# Reshaping a nanobody against a bacterial MIP18 family-like protein

The surface this nanobody covers is built around a helix, flanked by proline-containing loops on one side and a strand on the other. It belongs to a bacterial MIP18 family-like domain-containing protein, and the sequence here may be just one domain of it. All the structures and binding effects that follow come from computer prediction, not from laboratory measurement.

Target sequence: MDQNDPKADIIEALKQVYDPEIPVNIHDLGLIYDIDVDDGGKARILMTLTAPACPVAGILPGQVEQAAKAVEGISDAEVELVWDPPWSQERMSEEARLQLGLM

Starting nanobody: QVQLVESGGGLVQAGDSLTLSCAASGRTDRIVAYGWFRQHPGKEREFVASIDVETGSTYYADSVKGRFTISRDDVKNMVYLQMNSLKPEDTAVYYCAAFAAVSPSPPNKYEEYWGQGTQVTVSS

Here is the predicted structure of the unmutated complex.
């Protein structure tokens, strides 16, 4: 990598992580609320889930952490689940809505 | 092909601590994560905590952060939930869950296994 843009690299990595029940990557689904990378390469990621009752809460944060840690220049990653604001369909990208037939 | 049996629930006073245990048996080799969920009377089941089997990373619902700790003993196939500073709003049936990988490539699919639940009642 000739450029030092670790946030963009994390976003690209998260496009490879999918919700187990919705066949859309979690970035396009709108599950990632914030990505912060400090000068030492520690990433802090805020994410949510499509519903608070979803069993995927047991799986998906670990997948996000591992994807972020695999990015060159990232020394550590911390993922936090947040439930406010609640997720809604309006958070999906236009591409995701087309993929799911909602448009 | 996975059985989960919870134990350790009961009646306690606000401010008390309690440890829930979950014994996993059967075909546990494909389990990628364990979790605790709870169901309040008249409400839908909600996430409490989870632990990633490979990395040991843990995740918590906002309402329990700093008070509850999930842990695992891989030799005994046990999952624990240490609950400290219990509040009446923690009153619920607590379920142990296991998530087994079925599809290794996107979109990933998982089988869910659930225990029958253990009642925790916190009186004020």
């Amino acid at each position: 990598m000739d450029q030092n843009d670790p946030k963009a690299d994390i976003i690209e990595a998260l496009k490879q992580v999918y919700d187990p029940e919705i066949p859309v990557n979690i970035h396009d689904l709108g599950l990632i609320y914030d990505i912060d990378v400090d000068d030492g390469g520690k990433a802090r990621i805020l994410m949510t889930l499509t519903a608070p009752a979803c069993p995927v809460a047991g799986i998906l944060p670990g997948q996000v952490e591992q994807a972020a840690k695999a990015v060159e220049g990232i020394s550590d990653a911390e993922v936090e689940l947040v439930w406010d604001p609640p997720w809604s369909q309006e958070r999906m990208s236009e591409e995701a809505r087309l993929q799911l037939g909602l448009m | 092909q996975v059985q989960l049996v919870e134990s350790g629930g009961g009646l306690v006073q606000a401010g008390d601590s309690l440890t829930l245990s979950c014994a996993a048996s059967g075909r546990t080799d494909r389990i990628v994560a364990y979790g605790w969920f709870r169901q309040h009377p008249g409400k839908e089941r909600e996430f409490v905590a989870s632990i990633d089997v490979e990395t040991g990373s843990t995740y918590y619902a906002d309402s329990v952060k700093g008070r509850f700790t999930i842990s695992r003993d891989d030799v005994k196939n046990m999952v624990y939930l240490q609950m400290n500073s219990l509040k009446p709003e923690d009153t619920a049936v607590y379920y142990c869950a296991a998530f087994a990988a079925v599809s290794p490539s996107p979109p990933n699919k998982y089988e869910e296994y659930w225990g029958q639940g253990t009642q925790v009642t916190v009186s004020s």

Residues are numbered sequentially along each chain, not by an antibody scheme. On the target, the helical stretch runs from P55 to Q66, with Y18 and P20 in a nearby loop and A77 to L81 in the strand. The nanobody meets this surface with its binding loops, chiefly CDR2 and CDR3, and with framework residues such as F37 and F47.

In each round, a script makes substitutions in the template, the best nanobody so far, and the variant is compared with that template.

Round 1. P107L/Y110K changes CDR3, where P107 grazes target Y18 and Y110 rests against target P20 and I59. Computed binding goes down sharply, and the starting design remains the template. The variant has no reliable pose to inspect. Trading an aromatic ring for a charged chain beside nonpolar residues is a plausible cause, but the loss of the proline could matter too.

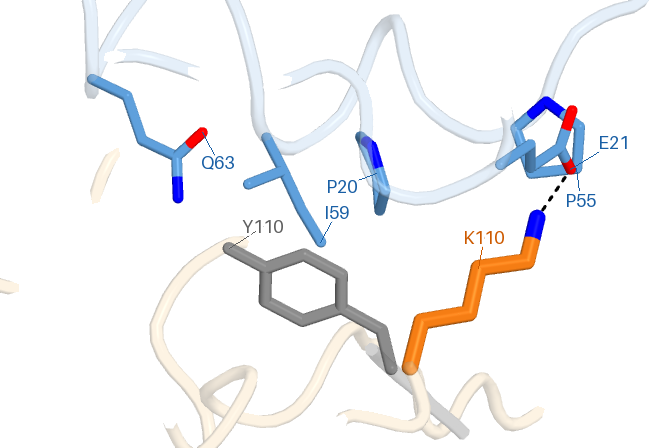
Y110K near target P20, E21, P55, I59 and Q63, with the old side chain in gray, the new one in orange and target residues in blue. Only one of the repeated predictions is pictured each time, with dashes for its possible hydrogen bonds; the description keeps to bonds found in a majority of the models.

Round 2. E54G/P106I replaces a CDR2 glutamate that brushes target Q66 and a CDR3 proline that lies against target Y18. The variant ranks about level with the template and is not kept. Neither new residue makes a consistent contact, and nanobody Y110 loses touch with target P20. These contacts seem dispensable in this setting.

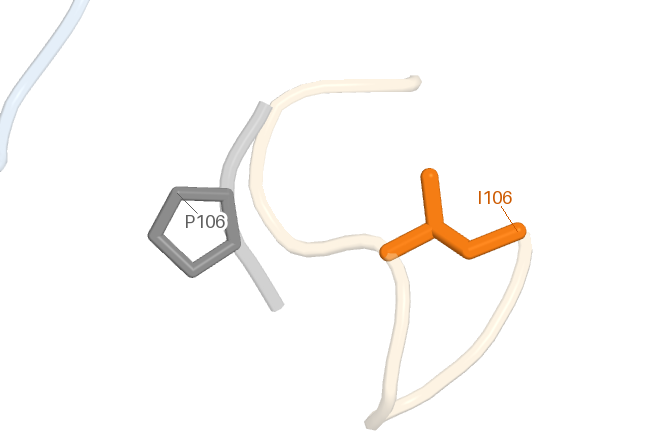
P106I, with the old binder laid onto the new pose and no target residue near enough to draw.

Round 3. S50L enlarges a CDR2 serine that only just reaches target A57 and G58. The substitution is predicted to be severely damaging and is discarded. No dependable pose emerges. The serine probably occupies a tight space against the helix, where leucine cannot fit.

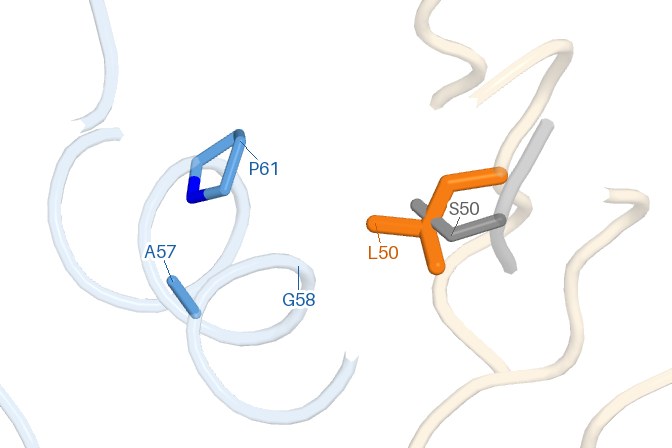
S50L beside target A57, G58 and P61.

Round 4. A33H alters a CDR1 alanine in faint contact with target G58. Predicted affinity is far lower, so the template stands. Here too the complex cannot be placed with confidence. Glycine lets a partner come very close to the helix, and a histidine ring may block that approach. A light contact need not mean spare room.

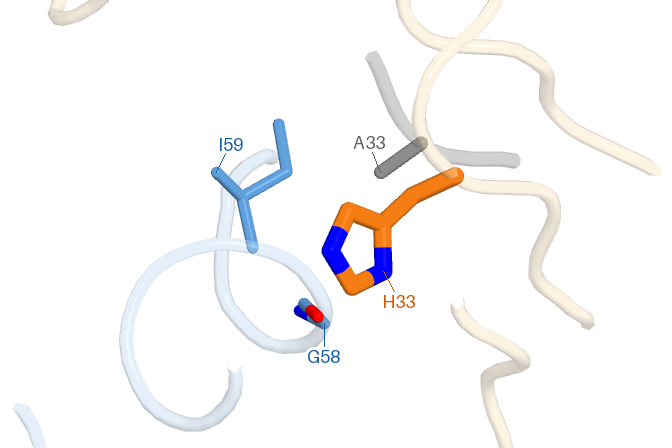
A33H beside target G58 and I59.

Round 5. Y59W/E112D pairs changes in CDR2 and CDR3. Y59 lies on target P61 and G62 and hydrogen-bonds to E65, while E112 touches target P55 and sits near the like-charged E21. Computed binding goes up, and this variant becomes the template. W59 still covers target P61 and G62, extends to L81, and hydrogen-bonds to the V79 backbone instead of E65. D112 makes no lasting contact. The larger ring may bridge helix and strand better, and the shorter acid may ease repulsion, but their contributions cannot be separated.

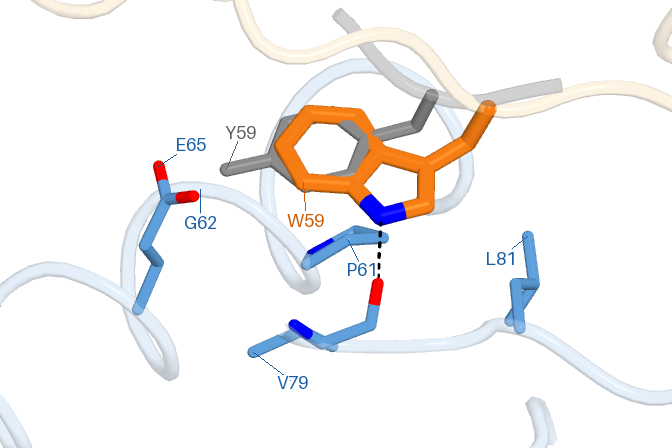
Y59W with target P61, G62, E65, V79 and L81.

Round 6. F99M/Y110F changes two CDR3 rings: F99, which sits on target P55 and G58, and Y110, on target P20 and I59. The pair ranks lower and is set aside. M99 touches target P55 and I59, and F110 keeps the tyrosine's partners. Elsewhere, nanobody A33 gains contact with target G58, and F37 with target A53 and C54. Flexible methionine may cover the helix less well than a flat ring, though the missing hydroxyl at 110 could also contribute.

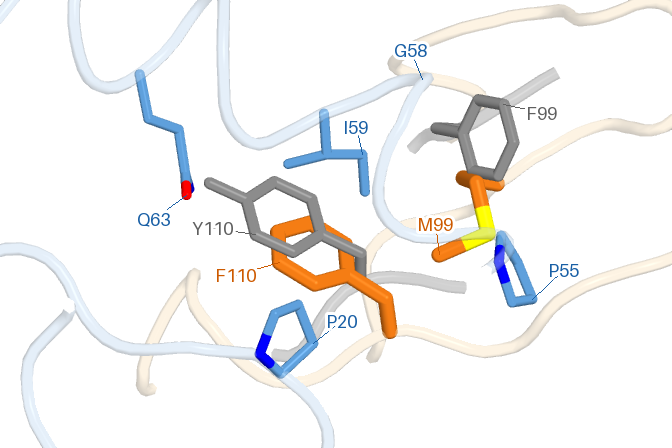
F99M and Y110F with target P20, P55, G58, I59 and Q63.

Round 7. T55R/F99V replaces a CDR2 threonine that hydrogen-bonds to target E65 in the current template, along with the ring on target P55 and G58. Predicted affinity is lower, and neither substitution is kept. R55 lies against target Q66 and hydrogen-bonds to it, while V99 reaches only P55. Nanobody A33 and F37 gain the same contacts as in round 6, but S57 loses its bond to target E65. Reduced cover of the helix and the lost bonds to E65 are both possible causes.

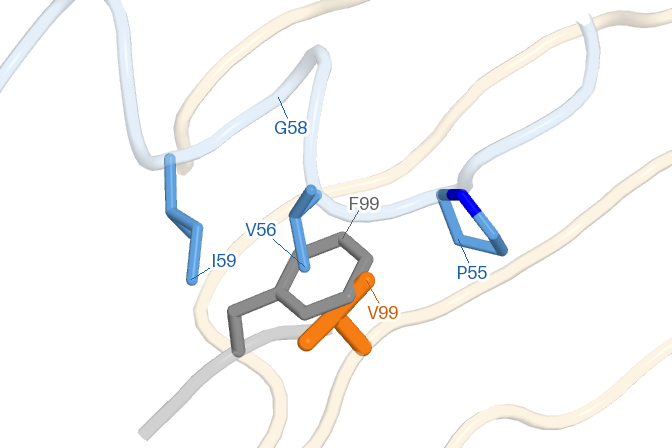
F99V with target P55, V56, G58 and I59.

Round 8. V32P/W59N changes a CDR1 valine touching target I59 and the tryptophan that spans target P61, G62 and L81 and bonds to the V79 backbone. Computed binding goes down, leaving the template in place. P32 preserves the valine's contact, whereas N59 retains only target P61. The lost bridge to the strand is the likelier explanation, although proline might also strain CDR1.

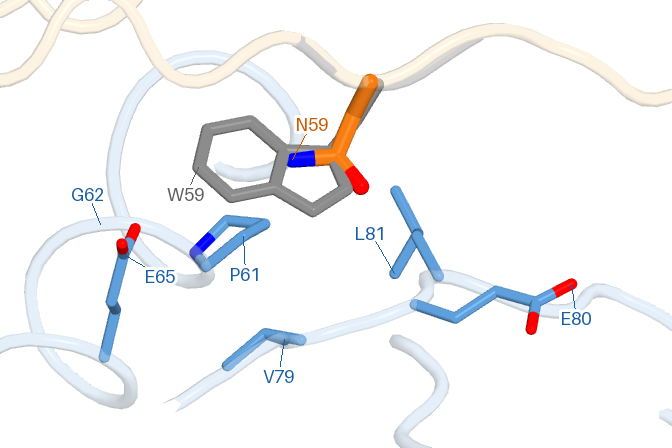
W59N with target P61, G62, E65, V79, E80 and L81.

Round 9. E54W/T55F puts aromatic rings in place of CDR2 residues that now hydrogen-bond to the target, E54 to Q66 and T55 to E65. The variant ranks far lower and is dropped. W54 finds no stable partner, and F55 simply leans on target Q66. Bulky rings seem a poor exchange for hydrogen bonds at this polar end of the helix.

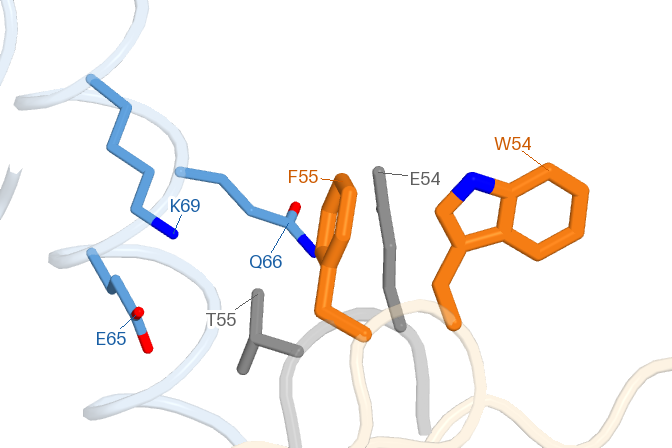
E54W and T55F near target E65, Q66 and K69.

Round 10. S57Y replaces the CDR2 serine that hydrogen-bonds to target E65. It is predicted to be damaging, and the template is unchanged. Yet Y57 still bonds to E65 and also lays its ring against it. The contacts do not explain the decline.

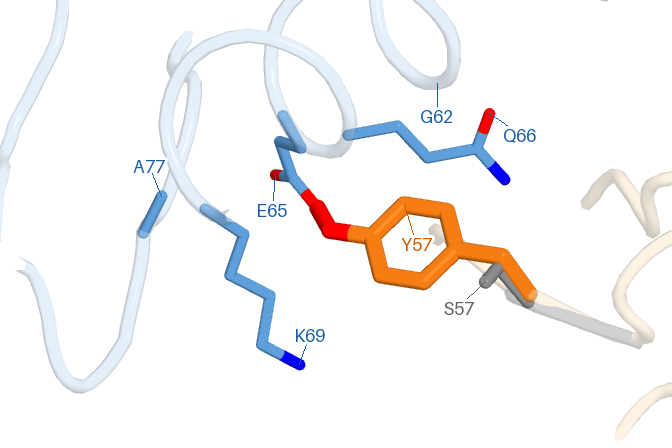
S57Y near target G62, E65, Q66, K69 and A77, with the old binder laid onto the new pose.

Round 11. D52L removes a CDR2 aspartate that sits close to another negative charge, target E65. The change is predicted to be tolerated, with no clear gain, and is not adopted. L52 settles against target G62. Removing repulsion and adding nonpolar contact both look helpful, but apparently do not suffice here.

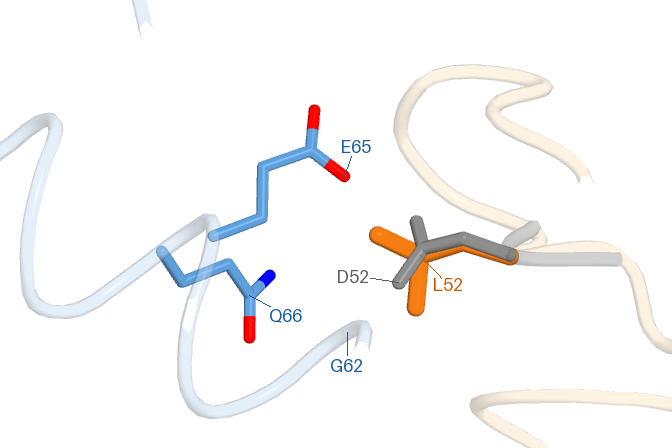
D52L with target G62, E65 and Q66.

Round 12. D52Y/Y110F changes the same aspartate near target E65 and takes the hydroxyl off the ring lying on target P20 and I59. Computed binding is essentially unchanged, as is the template. Y52 covers target G62 and Q66, while F110 touches I59 and Q63 instead of P20. Position 52 appears to have room for a ring, though opposing effects of the two substitutions could be cancelling.

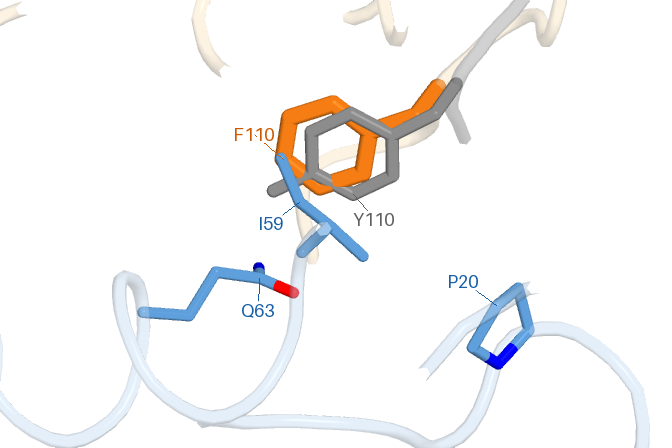
Y110F with target P20, I59 and Q63.

Round 13. D52N/F99H neutralizes the aspartate near target E65 and replaces the phenylalanine on target P55 and G58. Predicted affinity falls steeply, and the variant is discarded. It yields no trustworthy pose. Since position 52 has accepted other uncharged residues, suspicion falls on the smaller, more polar histidine facing a nonpolar patch, but neither change is tested alone.

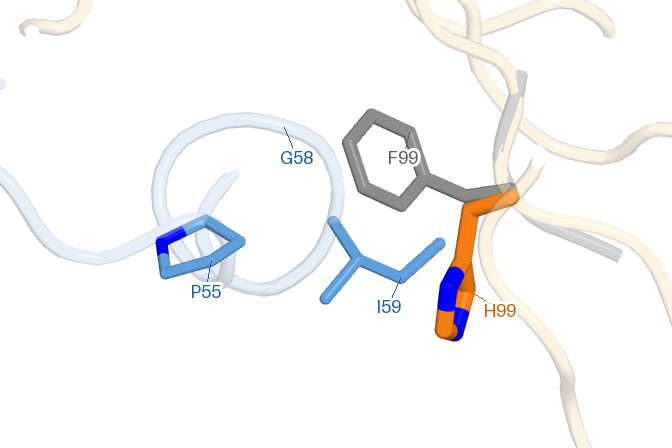
F99H near target P55, G58 and I59, with the variant laid onto the earlier design's pose.

Round 14. S57Q lengthens the serine that bonds to target E65. The result ranks lower and is not carried forward. Q57 only skims target E65, A77, E78 and V79. It seems to give up a short, well-placed hydrogen bond without gaining a firm hold on the strand.

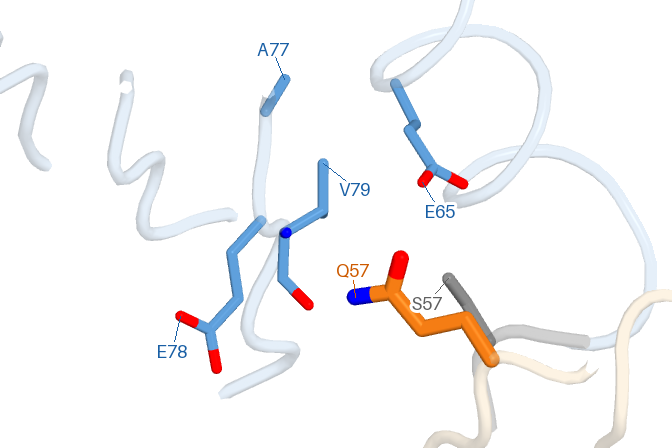
S57Q with target E65, A77, E78 and V79.

Round 15. Y110R swaps the tyrosine on target P20 and I59 for arginine. Computed binding goes down, so the tyrosine stays. R110 hardly reaches either residue. This single change suggests that the nonpolar patch prefers a ring to a flexible, charged chain, in keeping with round 1.

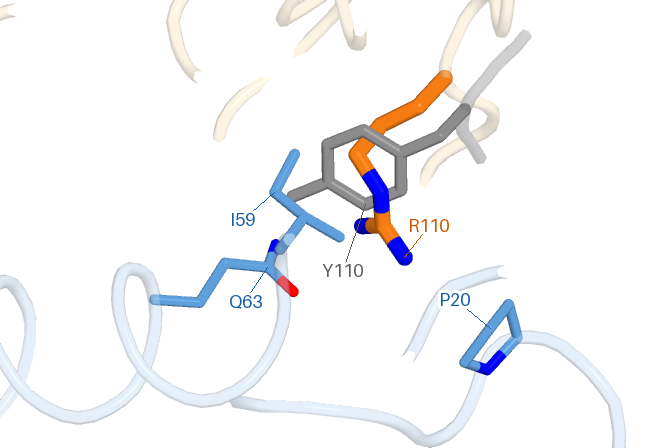
Y110R with target P20, I59 and Q63.

Round 16. F99Y adds a hydroxyl to the ring on target P55 and G58. The substitution is predicted to be advantageous and enters the template. Y99 keeps both contacts, adds target I59 and hydrogen-bonds to the P55 backbone. Unlike methionine, valine or histidine, tyrosine preserves the full benzene ring, and it offers a donor to an available backbone carbonyl, which probably explains the gain.

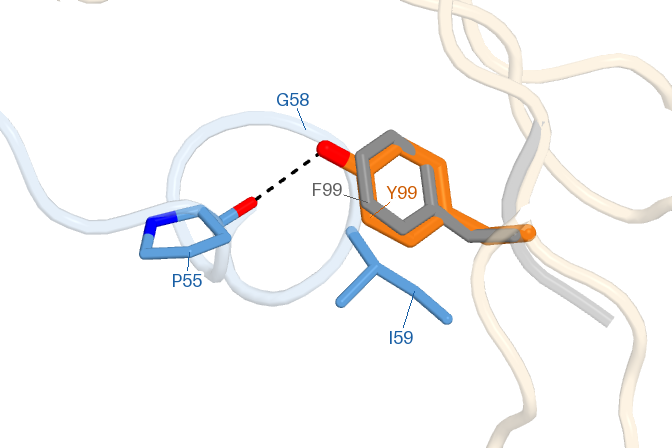
F99Y with target P55, G58 and I59.

Round 17. D52L/S57Y combines substitutions at the aspartate near target E65 and the serine bonded to it. Predicted affinity is higher, and both join the template. L52 lies on target G62 and Q66, while Y57 rests on E65 and now bonds to the V79 backbone. The wider interface shifts as well. Nanobody F37 and F47 meet target G58, and S50 bonds to its backbone. Nanobody V32 leaves target I59, and F47 loses target W83 and a backbone bond to P52. Neither substitution helped alone in rounds 10 and 11, so they may cooperate to reseat the nanobody, although the template has also acquired Y99 since then.

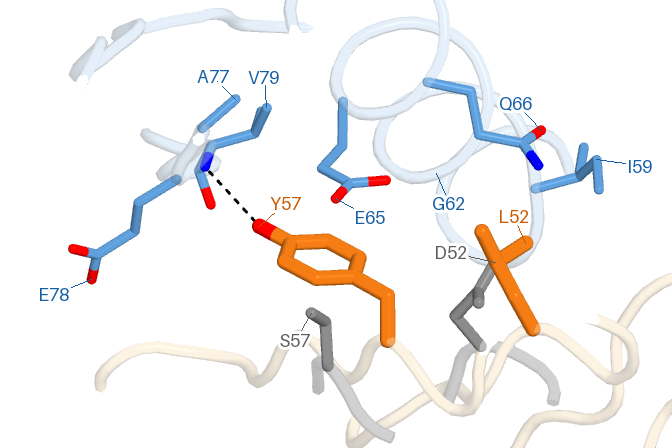
D52L and S57Y with target I59, G62, E65, Q66, A77, E78 and V79.

Round 18. Y57K puts a positive charge in place of the ring that rests on target E65 and bonds to the V79 backbone. The variant ranks much lower and is not kept. K57 does touch E65 and forms a salt bridge with it, and nanobody W59 picks up the bond to target V79. However, the new contacts around target G58 vanish, and nanobody F47 returns to target P52 and W83. The tyrosine apparently supports a seating that a salt bridge cannot replace.

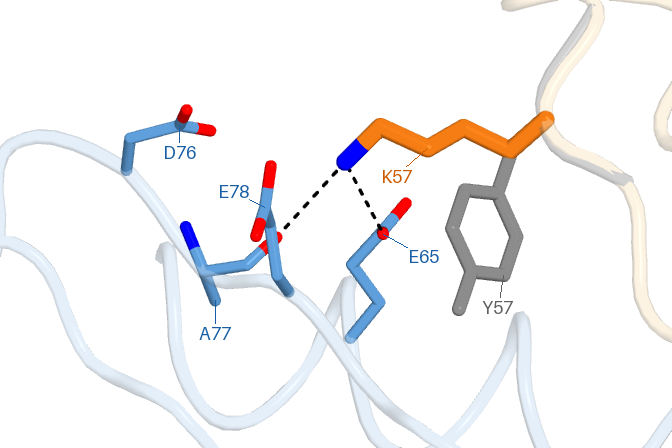
Y57K near target E65, D76, A77 and E78, with the old binder laid onto the new pose.

Round 19. L52I/Y110F changes the leucine on target G62 and Q66, together with the tyrosine that now covers target P20, I59 and Q63 and hydrogen-bonds to Q63. The pair is predicted to be highly damaging, and the template is retained. No credible pose is found. Isoleucine branches closer to the backbone and may fit badly, while phenylalanine cannot make the bond to Q63. Either or both could be responsible.

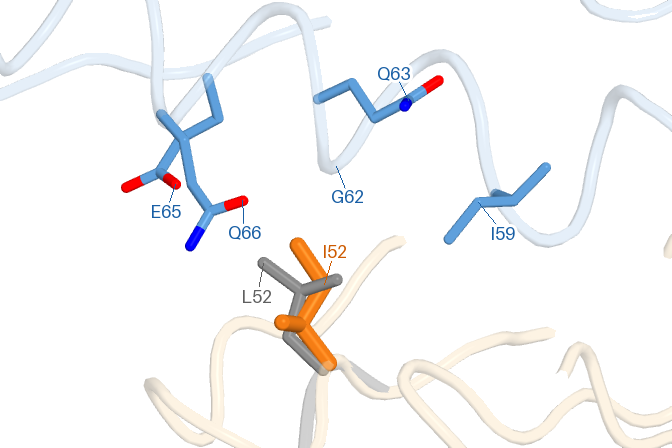
L52I near target I59, G62, Q63, E65 and Q66, with the variant laid onto the earlier design's pose.

The best design overall comes from round 17 and carries D52L/S57Y/Y59W/F99Y/E112D. It ranks far higher than the starting nanobody, and its interface is predicted with confidence.

Final nanobody: QVQLVESGGGLVQAGDSLTLSCAASGRTDRIVAYGWFRQHPGKEREFVASILVETGYTWYADSVKGRFTISRDDVKNMVYLQMNSLKPEDTAVYYCAAYAAVSPSPPNKYEDYWGQGTQVTVSS

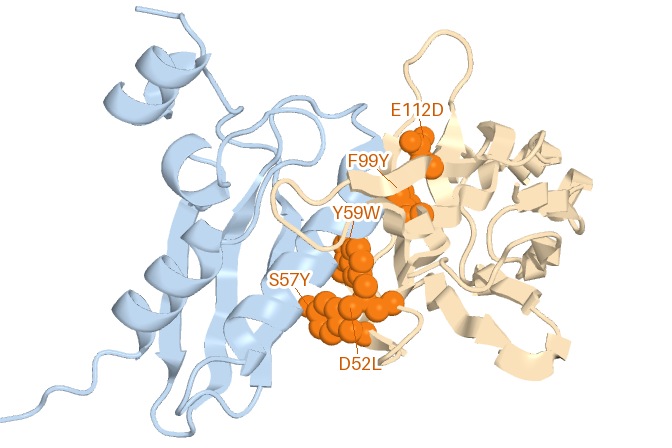
The whole final complex, with the target in pale blue, the binder in pale orange and the side chains that differ from the start as orange spheres.

For this target, the predictions favor close aromatic cover of the helix, secured by hydrogen bonds to the target's backbone. Nanobody Y99 covers target P55, G58 and I59 and bonds to the P55 backbone. Nanobody W59 covers target G58, I59, P61 and G62, and in the final pose bonds to the A57 backbone. Framework residues F37, F47 and W114 complete the packing around the start of the helix.

Farther along, the predictions favor leucine at nanobody position 52 together with tyrosine at 57, which lies across target E65 and reaches the V79 backbone. Position 110 is best left as tyrosine, with its ring on target P20 and I59 and a hydrogen bond to Q63. Small residues suit positions 33 and 50, facing target G58.

The changes to avoid, by these predictions, are added bulk at nanobody positions 33 and 50, paired rings at 54 and 55, and positive charges in place of the tyrosines at 57 and 110. Variants with smaller side chains at 59 or 99 also rank lower, though always alongside a second change. At 52 and 57, substitutions are best judged in combination, since their computed value depends on the rest of the interface.